Mutating an antibody Fv against a TRAM domain-containing protein

The target is a TRAM domain-containing protein from Candidatus Hadarchaeia.

Target sequence: MKKISEYPGLKVYSDKAKYVGTVDDVLIDDKAGVIVGLAFGRREGKILSIPYKGVMAIGDIVLVRTRKPEGAE

Starting antibody, each chain numbered sequentially: VH: QVQLQESGPGLVKPSETLSLTCTVSGGSIGSIGDLETWIRQSPGKGLEWIGHIIGGEFTYYNPSLKSRLTISIDTSKTQFSLKLSSVTAADTAIYYCVRLDTKDDESIWGQGTMVTVSS VL: DIQMTQSPSSLSASVGDRVTITCQASQDIDDNLNWYQQKPGKAPKLLIYDADNLQTGVPSRFSGSGSGTDFTFTISSLQPEDIATYFCQHLSLRALAFGGGTKVEIK

Modelled complex:
Amino acid sequence: MKKISEYPGLKVYSDKAKYVGTVDDVLIDDKAGVIVGLAFGRREGKILSIPYKGVMAIGDIVLVRTRKPEGAE
Amino acid sequence: QVQLQESGPGLVKPSETLSLTCTVSGGSIGSIGDLETWIRQSPGKGLEWIGHIIGGEFTYYNPSLKSRLTISIDTSKTQFSLKLSSVTAADTAIYYCVRLDTKDDESIWGQGTMVTVSS
Amino acid sequence: DIQMTQSPSSLSASVGDRVTITCQASQDIDDNLNWYQQKPGKAPKLLIYDADNLQTGVPSRFSGSGSGTDFTFTISSLQPEDIATYFCQHLSLRALAFGGGTKVEIK
Repeated sequence: MKKISEYPGLKVYSDKAKYVGTVDDVLIDDKAGVIVGLAFGRREGKILSIPYKGVMAIGDIVLVRTRKPEGAE
Repeated sequence: QVQLQESGPGLVKPSETLSLTCTVSGGSIGSIGDLETWIRQSPGKGLEWIGHIIGGEFTYYNPSLKSRLTISIDTSKTQFSLKLSSVTAADTAIYYCVRLDTKDDESIWGQGTMVTVSS
Repeated sequence: DIQMTQSPSSLSASVGDRVTITCQASQDIDDNLNWYQQKPGKAPKLLIYDADNLQTGVPSRFSGSGSGTDFTFTISSLQPEDIATYFCQHLSLRALAFGGGTKVEIK
């Protein structure tokens, strides 16, 4: 079990062992009350994120599926 | 040009600790996207993954070896190492150090070193 | 644990022949499968990554295909310098697995 405050700073790797990014923030759908993604910064004004559905495991590393995440915005 | 070279004793007695060092020249180690890796090869088992360090930070081991195994990295010396305790004849193999680079999809292997476990 | 089953364990073919080697994963690994060549006395060399991508400097007669659990490695026209053992390999964050290898010889 992790507090949301423990997510920033976690490194994100794919299941092909590729580095994806470092978690900056947690994205919540405030209407549904659920976590929808992990943000890892901005590029050209756009938030870079992964959908939470693409997360396979979280520990010292966030492990994500190599397939393109669905629902990222 | 990056090159990897294994070093350590070629003969180890049963029950003792096998200790190998990989020296990397022509580049750094422990960068994000690098996997500092140990692999061994024997006639009976073929190629067998021992373990790897990801980004100089996170270490994963082959479950069959994990209880006897330590892999470590020294970025200042550009070296990473392997210690395998309580060795038996089944640990006789050619040991390779390998740097896998998942950013550029590259695989750089040492020449390999033969380690024999024998009285 | 993901296991890689490679076949055949050995084969003999003539120069110019098409050679096919297969590799089966114990579970769906998408396209996360590499092919290596090992010549006697040498370390393995990466030929193909992510099932079908040819590594820089590798001759175009080598190719790979497949996804999921079933993968194929092909040499379109076997050359004398292709005598080697070929391995499939799966890399994940937490593990690395090799197939048993296929020894390729010239008749």

Every structure and change in binding described here comes from computer prediction, not from laboratory measurement.

What happens when the heavy chain (H:, with L: marking the light chain and no prefix the target) takes H:L35→W, H:G55→A and H:E57→S? H:L35 rests against the target's A17, H:G55 grazes Y13, and H:E57 forms a salt bridge with K11.

Prediction: This variant is predicted to bind far worse than the start, which remains the working design. No reliable bound arrangement emerges. Crowding near A17 and removal of the acid facing K11 are both plausible causes.

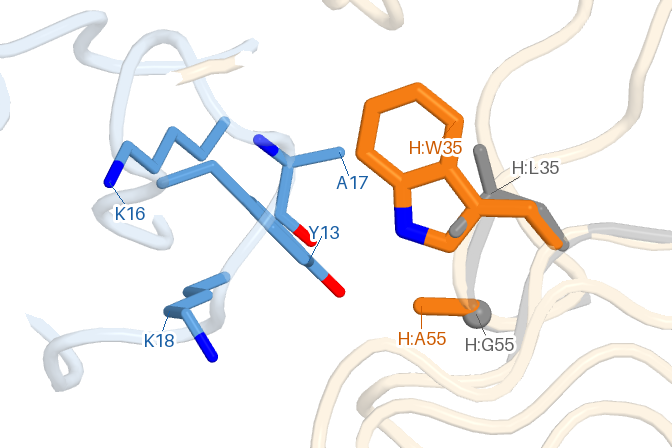
H:L35→W and H:G55→A are overlaid on the earlier pose beside Y13, K16, A17 and K18, with old side chains gray, new ones orange and target residues blue. Here and below, any dashes link polar atoms that lie close in one sampled model; the description keeps to bonds found in a majority of the models.

How do H:I32→P and H:S107→A fare? H:I32, in CDR-H1, lies against Y19, while H:S107, in CDR-H3, has no lasting contact with the target.

Prediction: The pair is predicted to improve binding and enters the working design. H:P32 still meets Y19 and adds a backbone hydrogen bond to Y13, although L:L93 loses touch with L63. H:A107 makes no steady contact. Proline may hold the loop in a useful shape, but neither mutation is tested alone.

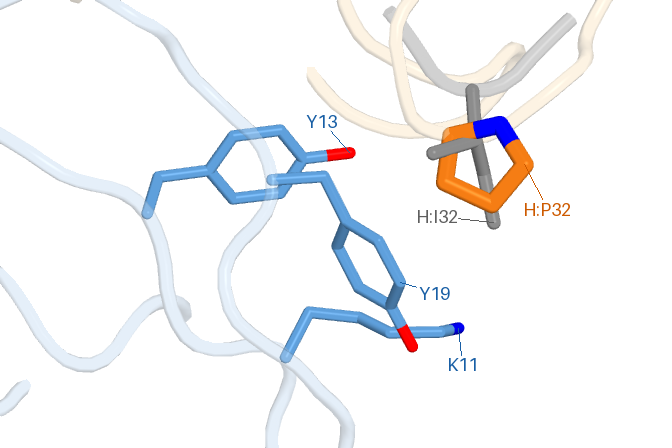
H:I32→P is shown with target K11, Y13 and Y19.

What does H:G33→R do at the next CDR-H1 position, where glycine just brushes Y19?

Prediction: It is predicted to impair binding and is dropped. Arginine engages Y19 no more than glycine does, and H:T102 loses its backbone hydrogen bond to K18. The long, charged side chain seems to disturb the fit without finding a partner.

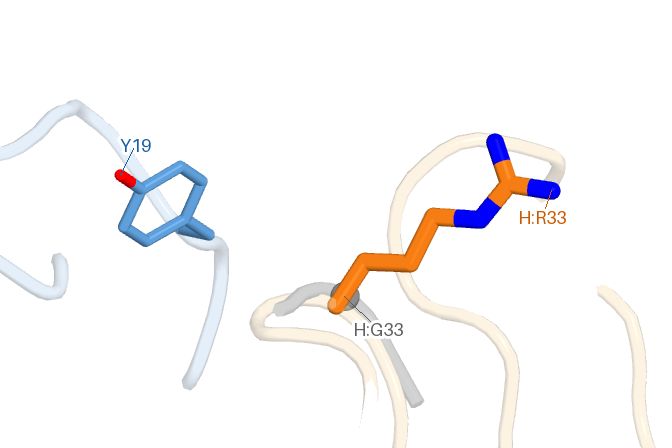
H:G33→R appears beside target Y19.

What follows from L:D31→Y, which replaces a CDR-L1 aspartate salt-bridged to K16?

Prediction: The variant is predicted to bind worse, so aspartate stays. Tyrosine hydrogen-bonds to the backbone of R67, and the backbones of L:L93 and D15 gain a hydrogen bond. Apparently these do not repay the lost charge pair.

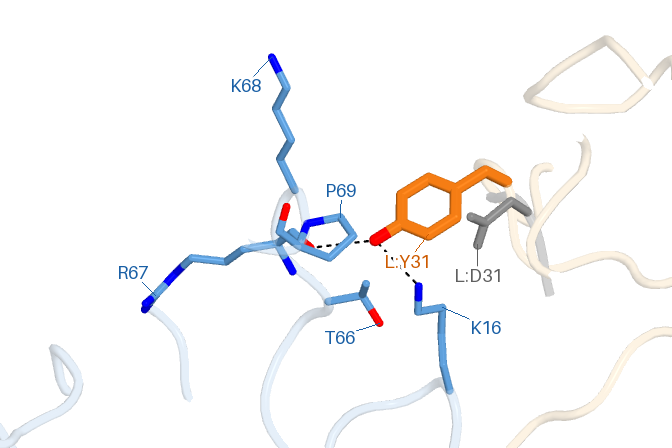
L:D31→Y is drawn with target K16 and T66 through P69.

How does H:E57→V affect binding? This CDR-H2 glutamate pairs with K11.

Prediction: Modelled binding worsens, and glutamate is retained. Valine has no stable target contact, and the backbone bond from H:T102 to K18 disappears. A short, nonpolar side chain cannot complement lysine's charge, which probably contributes.

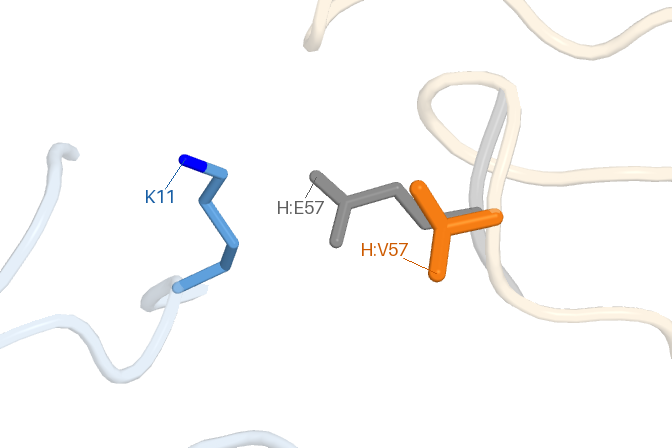
H:E57→V is shown near target K11.

What comes of combining H:Y60→L, H:D105→E and L:D30→W? H:Y60 skims I61, H:D105 forms a salt bridge with K18, and L:D30 sits near the similarly charged D15.

Prediction: Together they are predicted to impair binding, and none is kept. Tryptophan lies against R67 and K68, but neither new heavy-chain residue holds a contact. L:L93 trades I61 for L63, and H:T102 loses its backbone bond to K18. The looser hold on K18 may matter: glutamate preserves the charge here, yet the salt bridge is gone.

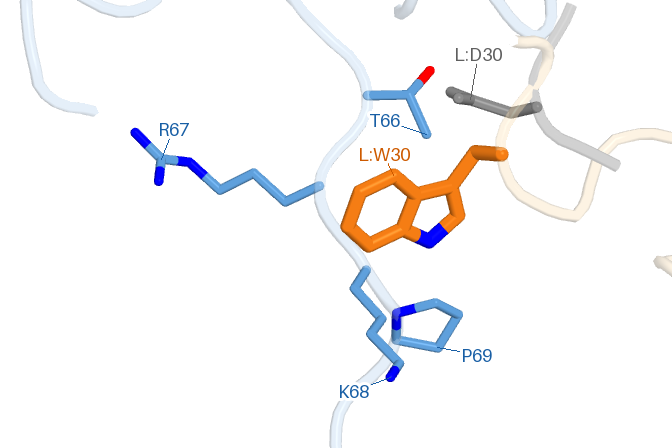
L:D30→W appears with target T66, R67, K68 and P69.

What about H:F58→W, L:D30→F and L:D50→N? H:F58 presses against D60 and I61, L:D30 lies near D15, and L:D50, in CDR-L2, lightly contacts K16 and K18.

Prediction: This variant is predicted to bind far worse and is set aside. Its placement is too uncertain to read contacts from. The larger ring may fit poorly, or removing two acids may weaken attraction to the target's basic residues.

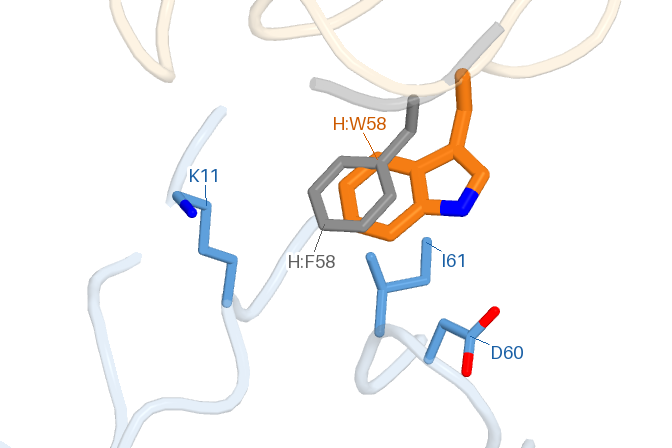
H:F58→W is drawn with target K11, D60 and I61.

What does H:Y60→I do alone, given that this CDR-H2 tyrosine only grazes I61?

Prediction: It is predicted to impair binding, so tyrosine remains. Isoleucine makes no lasting contact, and H:T102 again loses its backbone bond to K18. The direct contacts explain little, though the ring may support neighboring binder residues.

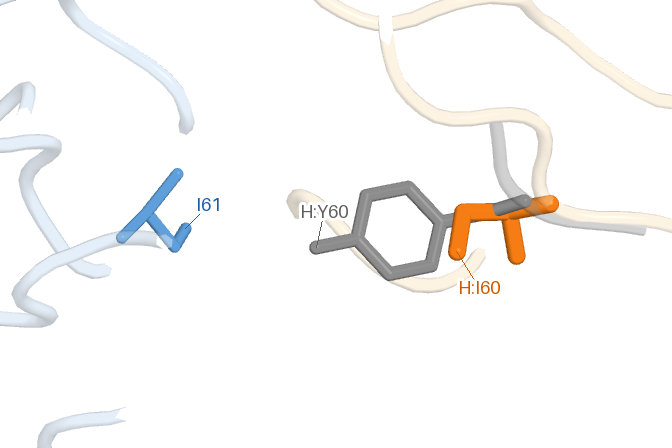
H:Y60→I is shown beside target I61.

How does H:T102→I fare in CDR-H3? Threonine nestles against A17 and K18, hydrogen-bonding to the A17 backbone through its side chain and to K18 through its own backbone.

Prediction: Predicted binding falls sharply, and threonine stays. The variant has no dependable bound position. Isoleucine is branched like threonine but larger and without a hydroxyl, suggesting that this site needs a compact hydrogen-bond donor.

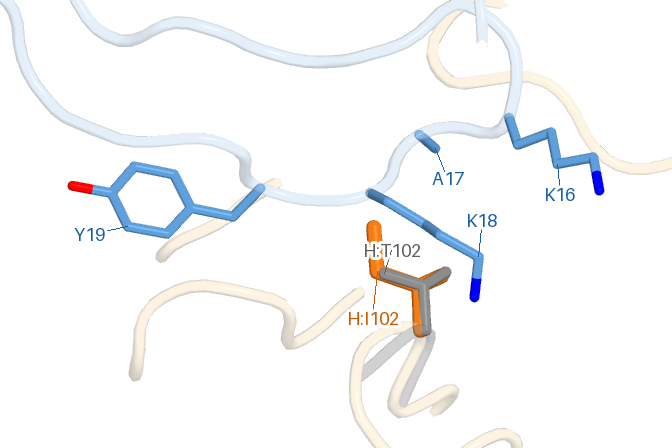
H:T102→I is overlaid on the earlier pose with target K16 through Y19.

What happens with H:G33→N, at the glycine that brushes Y19?

Prediction: The variant is predicted to bind better and becomes the working design. Asparagine settles against Y19 and hydrogen-bonds to its backbone, while L:L93 regains L63. A short, neutral amide seems to suit this spot better than arginine does.

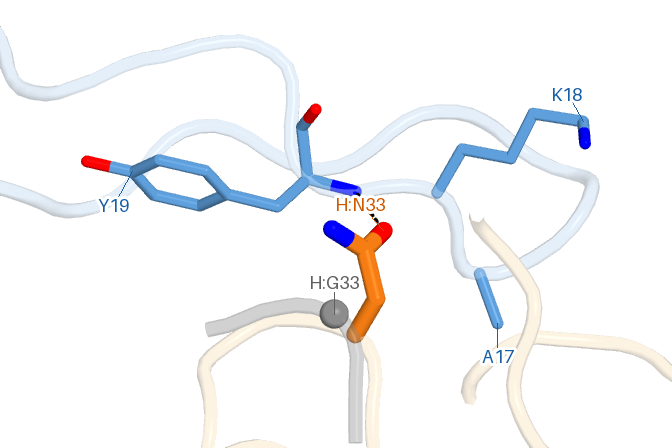
H:G33→N appears with target A17, K18 and Y19.

What does H:T102→D do, replacing the threonine bonded to A17 and K18?

Prediction: It is predicted to impair binding severely and is discarded. Aspartate keeps the K18 contacts and bonds to the Y19 backbone, but both A17 contacts vanish, as does the packing of H:N33 against Y19. Polarity alone seems insufficient, since a carboxylate cannot donate threonine's hydrogen bond.

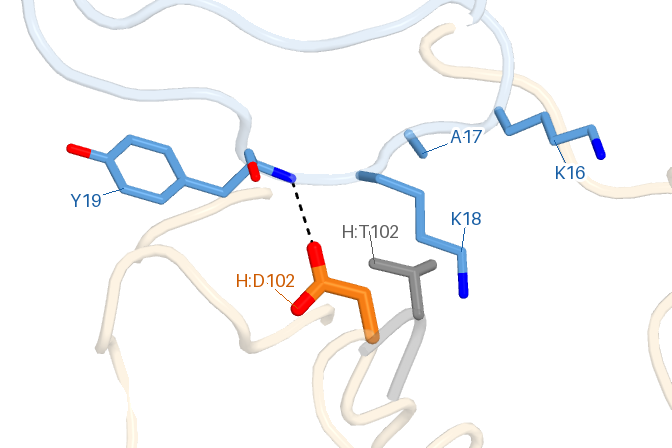
H:T102→D is drawn with target K16 through Y19.

How do H:L35→Y and H:F58→L fare together? H:L35 touches A17, and H:F58 now spans K11, D60 and I61.

Prediction: The variant is predicted to bind far worse, leaving the working design unchanged. Tyrosine touches A17 and bonds to its backbone, but H:T102 loses its hold on A17, and L:N32 its packing against K16. H:L58 reaches only I61. Displacement of threonine, loss of the broad phenyl ring, or both could be responsible.

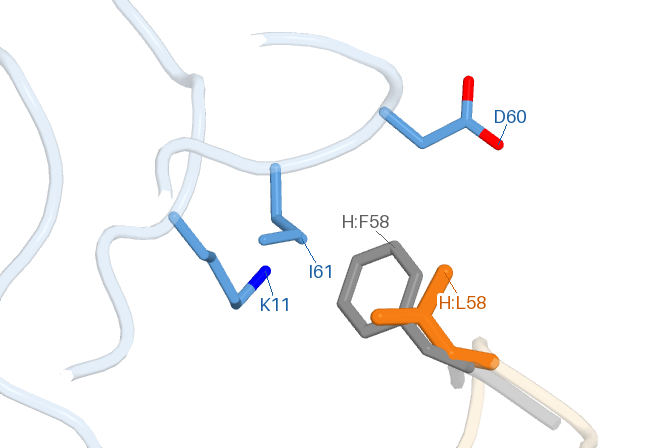
H:F58→L is shown with target K11, D60 and I61.

What results from H:D34→Y, L:L93→V and L:R94→F? L:L93, in CDR-L3, contacts Y13, A17, I61 and L63, while the other two have no steady target partner.

Prediction: The combination is predicted to improve binding, and all three carry forward. Valine keeps Y13, A17 and I61, phenylalanine takes over L63, and H:Y34 makes no lasting contact. H:I54 also gains A17, and L:D30 forms a salt bridge with R67. Sharing the hydrophobic patch between two side chains may help, though no single mutation can be credited.

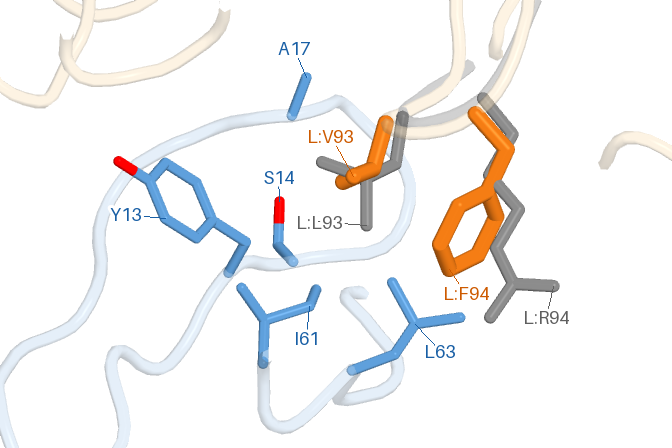
L:L93→V and L:R94→F appear with target Y13, S14, A17, I61 and L63.

What is the effect of H:P32→L, where proline touches Y19 and bonds through its backbone to Y13?

Prediction: Binding is predicted to stay about the same, and proline is retained. Leucine preserves both contacts and reaches K11. H:N33 recovers a Y19 backbone bond that had lapsed, and L:V93 touches L63. The added contacts may be offset by a more flexible loop.

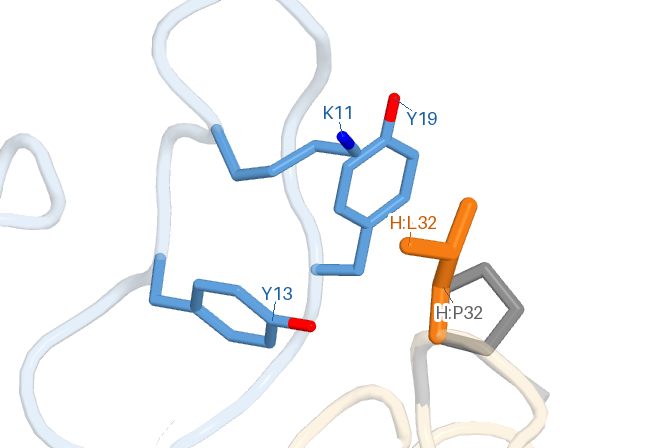
H:P32→L is drawn with target K11, Y13 and Y19.

What do H:T102→G and L:F94→L do together? The threonine holds A17 and K18, and the phenylalanine covers L63.

Prediction: They are predicted to impair binding and are not adopted. Glycine only skims K16, A17 and K18, and leucine scarcely reaches L63. H:D105 loses its K18 salt bridge, L:L91 its A17 contact, and H:N33 its Y19 packing. Although H:N33 bonds to the Y19 backbone and L:V93 meets L63, the smaller side chains probably leave a looser interface.

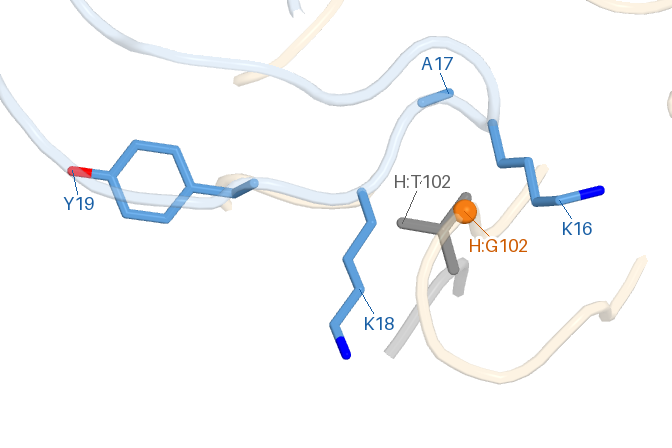
H:T102→G is shown with target K16 through Y19.

The best design overall carries H:I32→P, H:G33→N, H:D34→Y, H:S107→A, L:L93→V and L:R94→F. It is predicted to bind far better than the start, with moderate confidence in its modelled interface.

Final sequence: VH: QVQLQESGPGLVKPSETLSLTCTVSGGSIGSPNYLETWIRQSPGKGLEWIGHIIGGEFTYYNPSLKSRLTISIDTSKTQFSLKLSSVTAADTAIYYCVRLDTKDDEAIWGQGTMVTVSS VL: DIQMTQSPSSLSASVGDRVTITCQASQDIDDNLNWYQQKPGKAPKLLIYDADNLQTGVPSRFSGSGSGTDFTFTISSLQPEDIATYFCQHLSVFALAFGGGTKVEIK

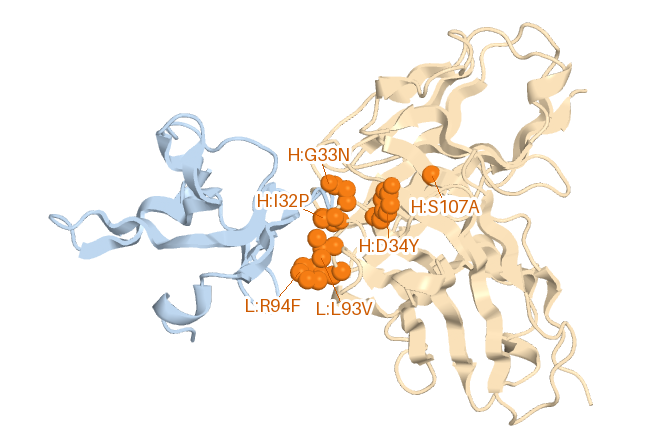
The final complex shows the target in pale blue, the binder in pale orange and the mutated side chains as orange spheres.

The predictions favor a close polar fit along the target's D15 to Y19 loop. H:T102 supplies a compact hydroxyl-bearing side chain for the A17 backbone, H:N33 suits Y19, and L:N32 bonds to the D15 backbone. Acids should face the basic residues: L:D31 and L:D50 at K16, H:D105 at K18, and L:D30 at R67. Glutamate is also favored over valine at H:57, although its K11 salt bridge does not persist in the final model.

Nonpolar side chains carry much of the remaining predicted interface. H:L35, H:I54, L:L91 and L:V93 surround A17, with H:I54 and L:V93 also meeting Y13, while the rings of H:F58 and L:F94 cover I61 and L63, respectively. Either proline or leucine serves at H:32. Single mutations argue against isoleucine or aspartate at H:102, arginine at H:33, isoleucine at H:60 and tyrosine at L:31. Large aromatics at H:35 and replacements for H:F58 also look unfavorable, though that evidence comes only from combined mutations.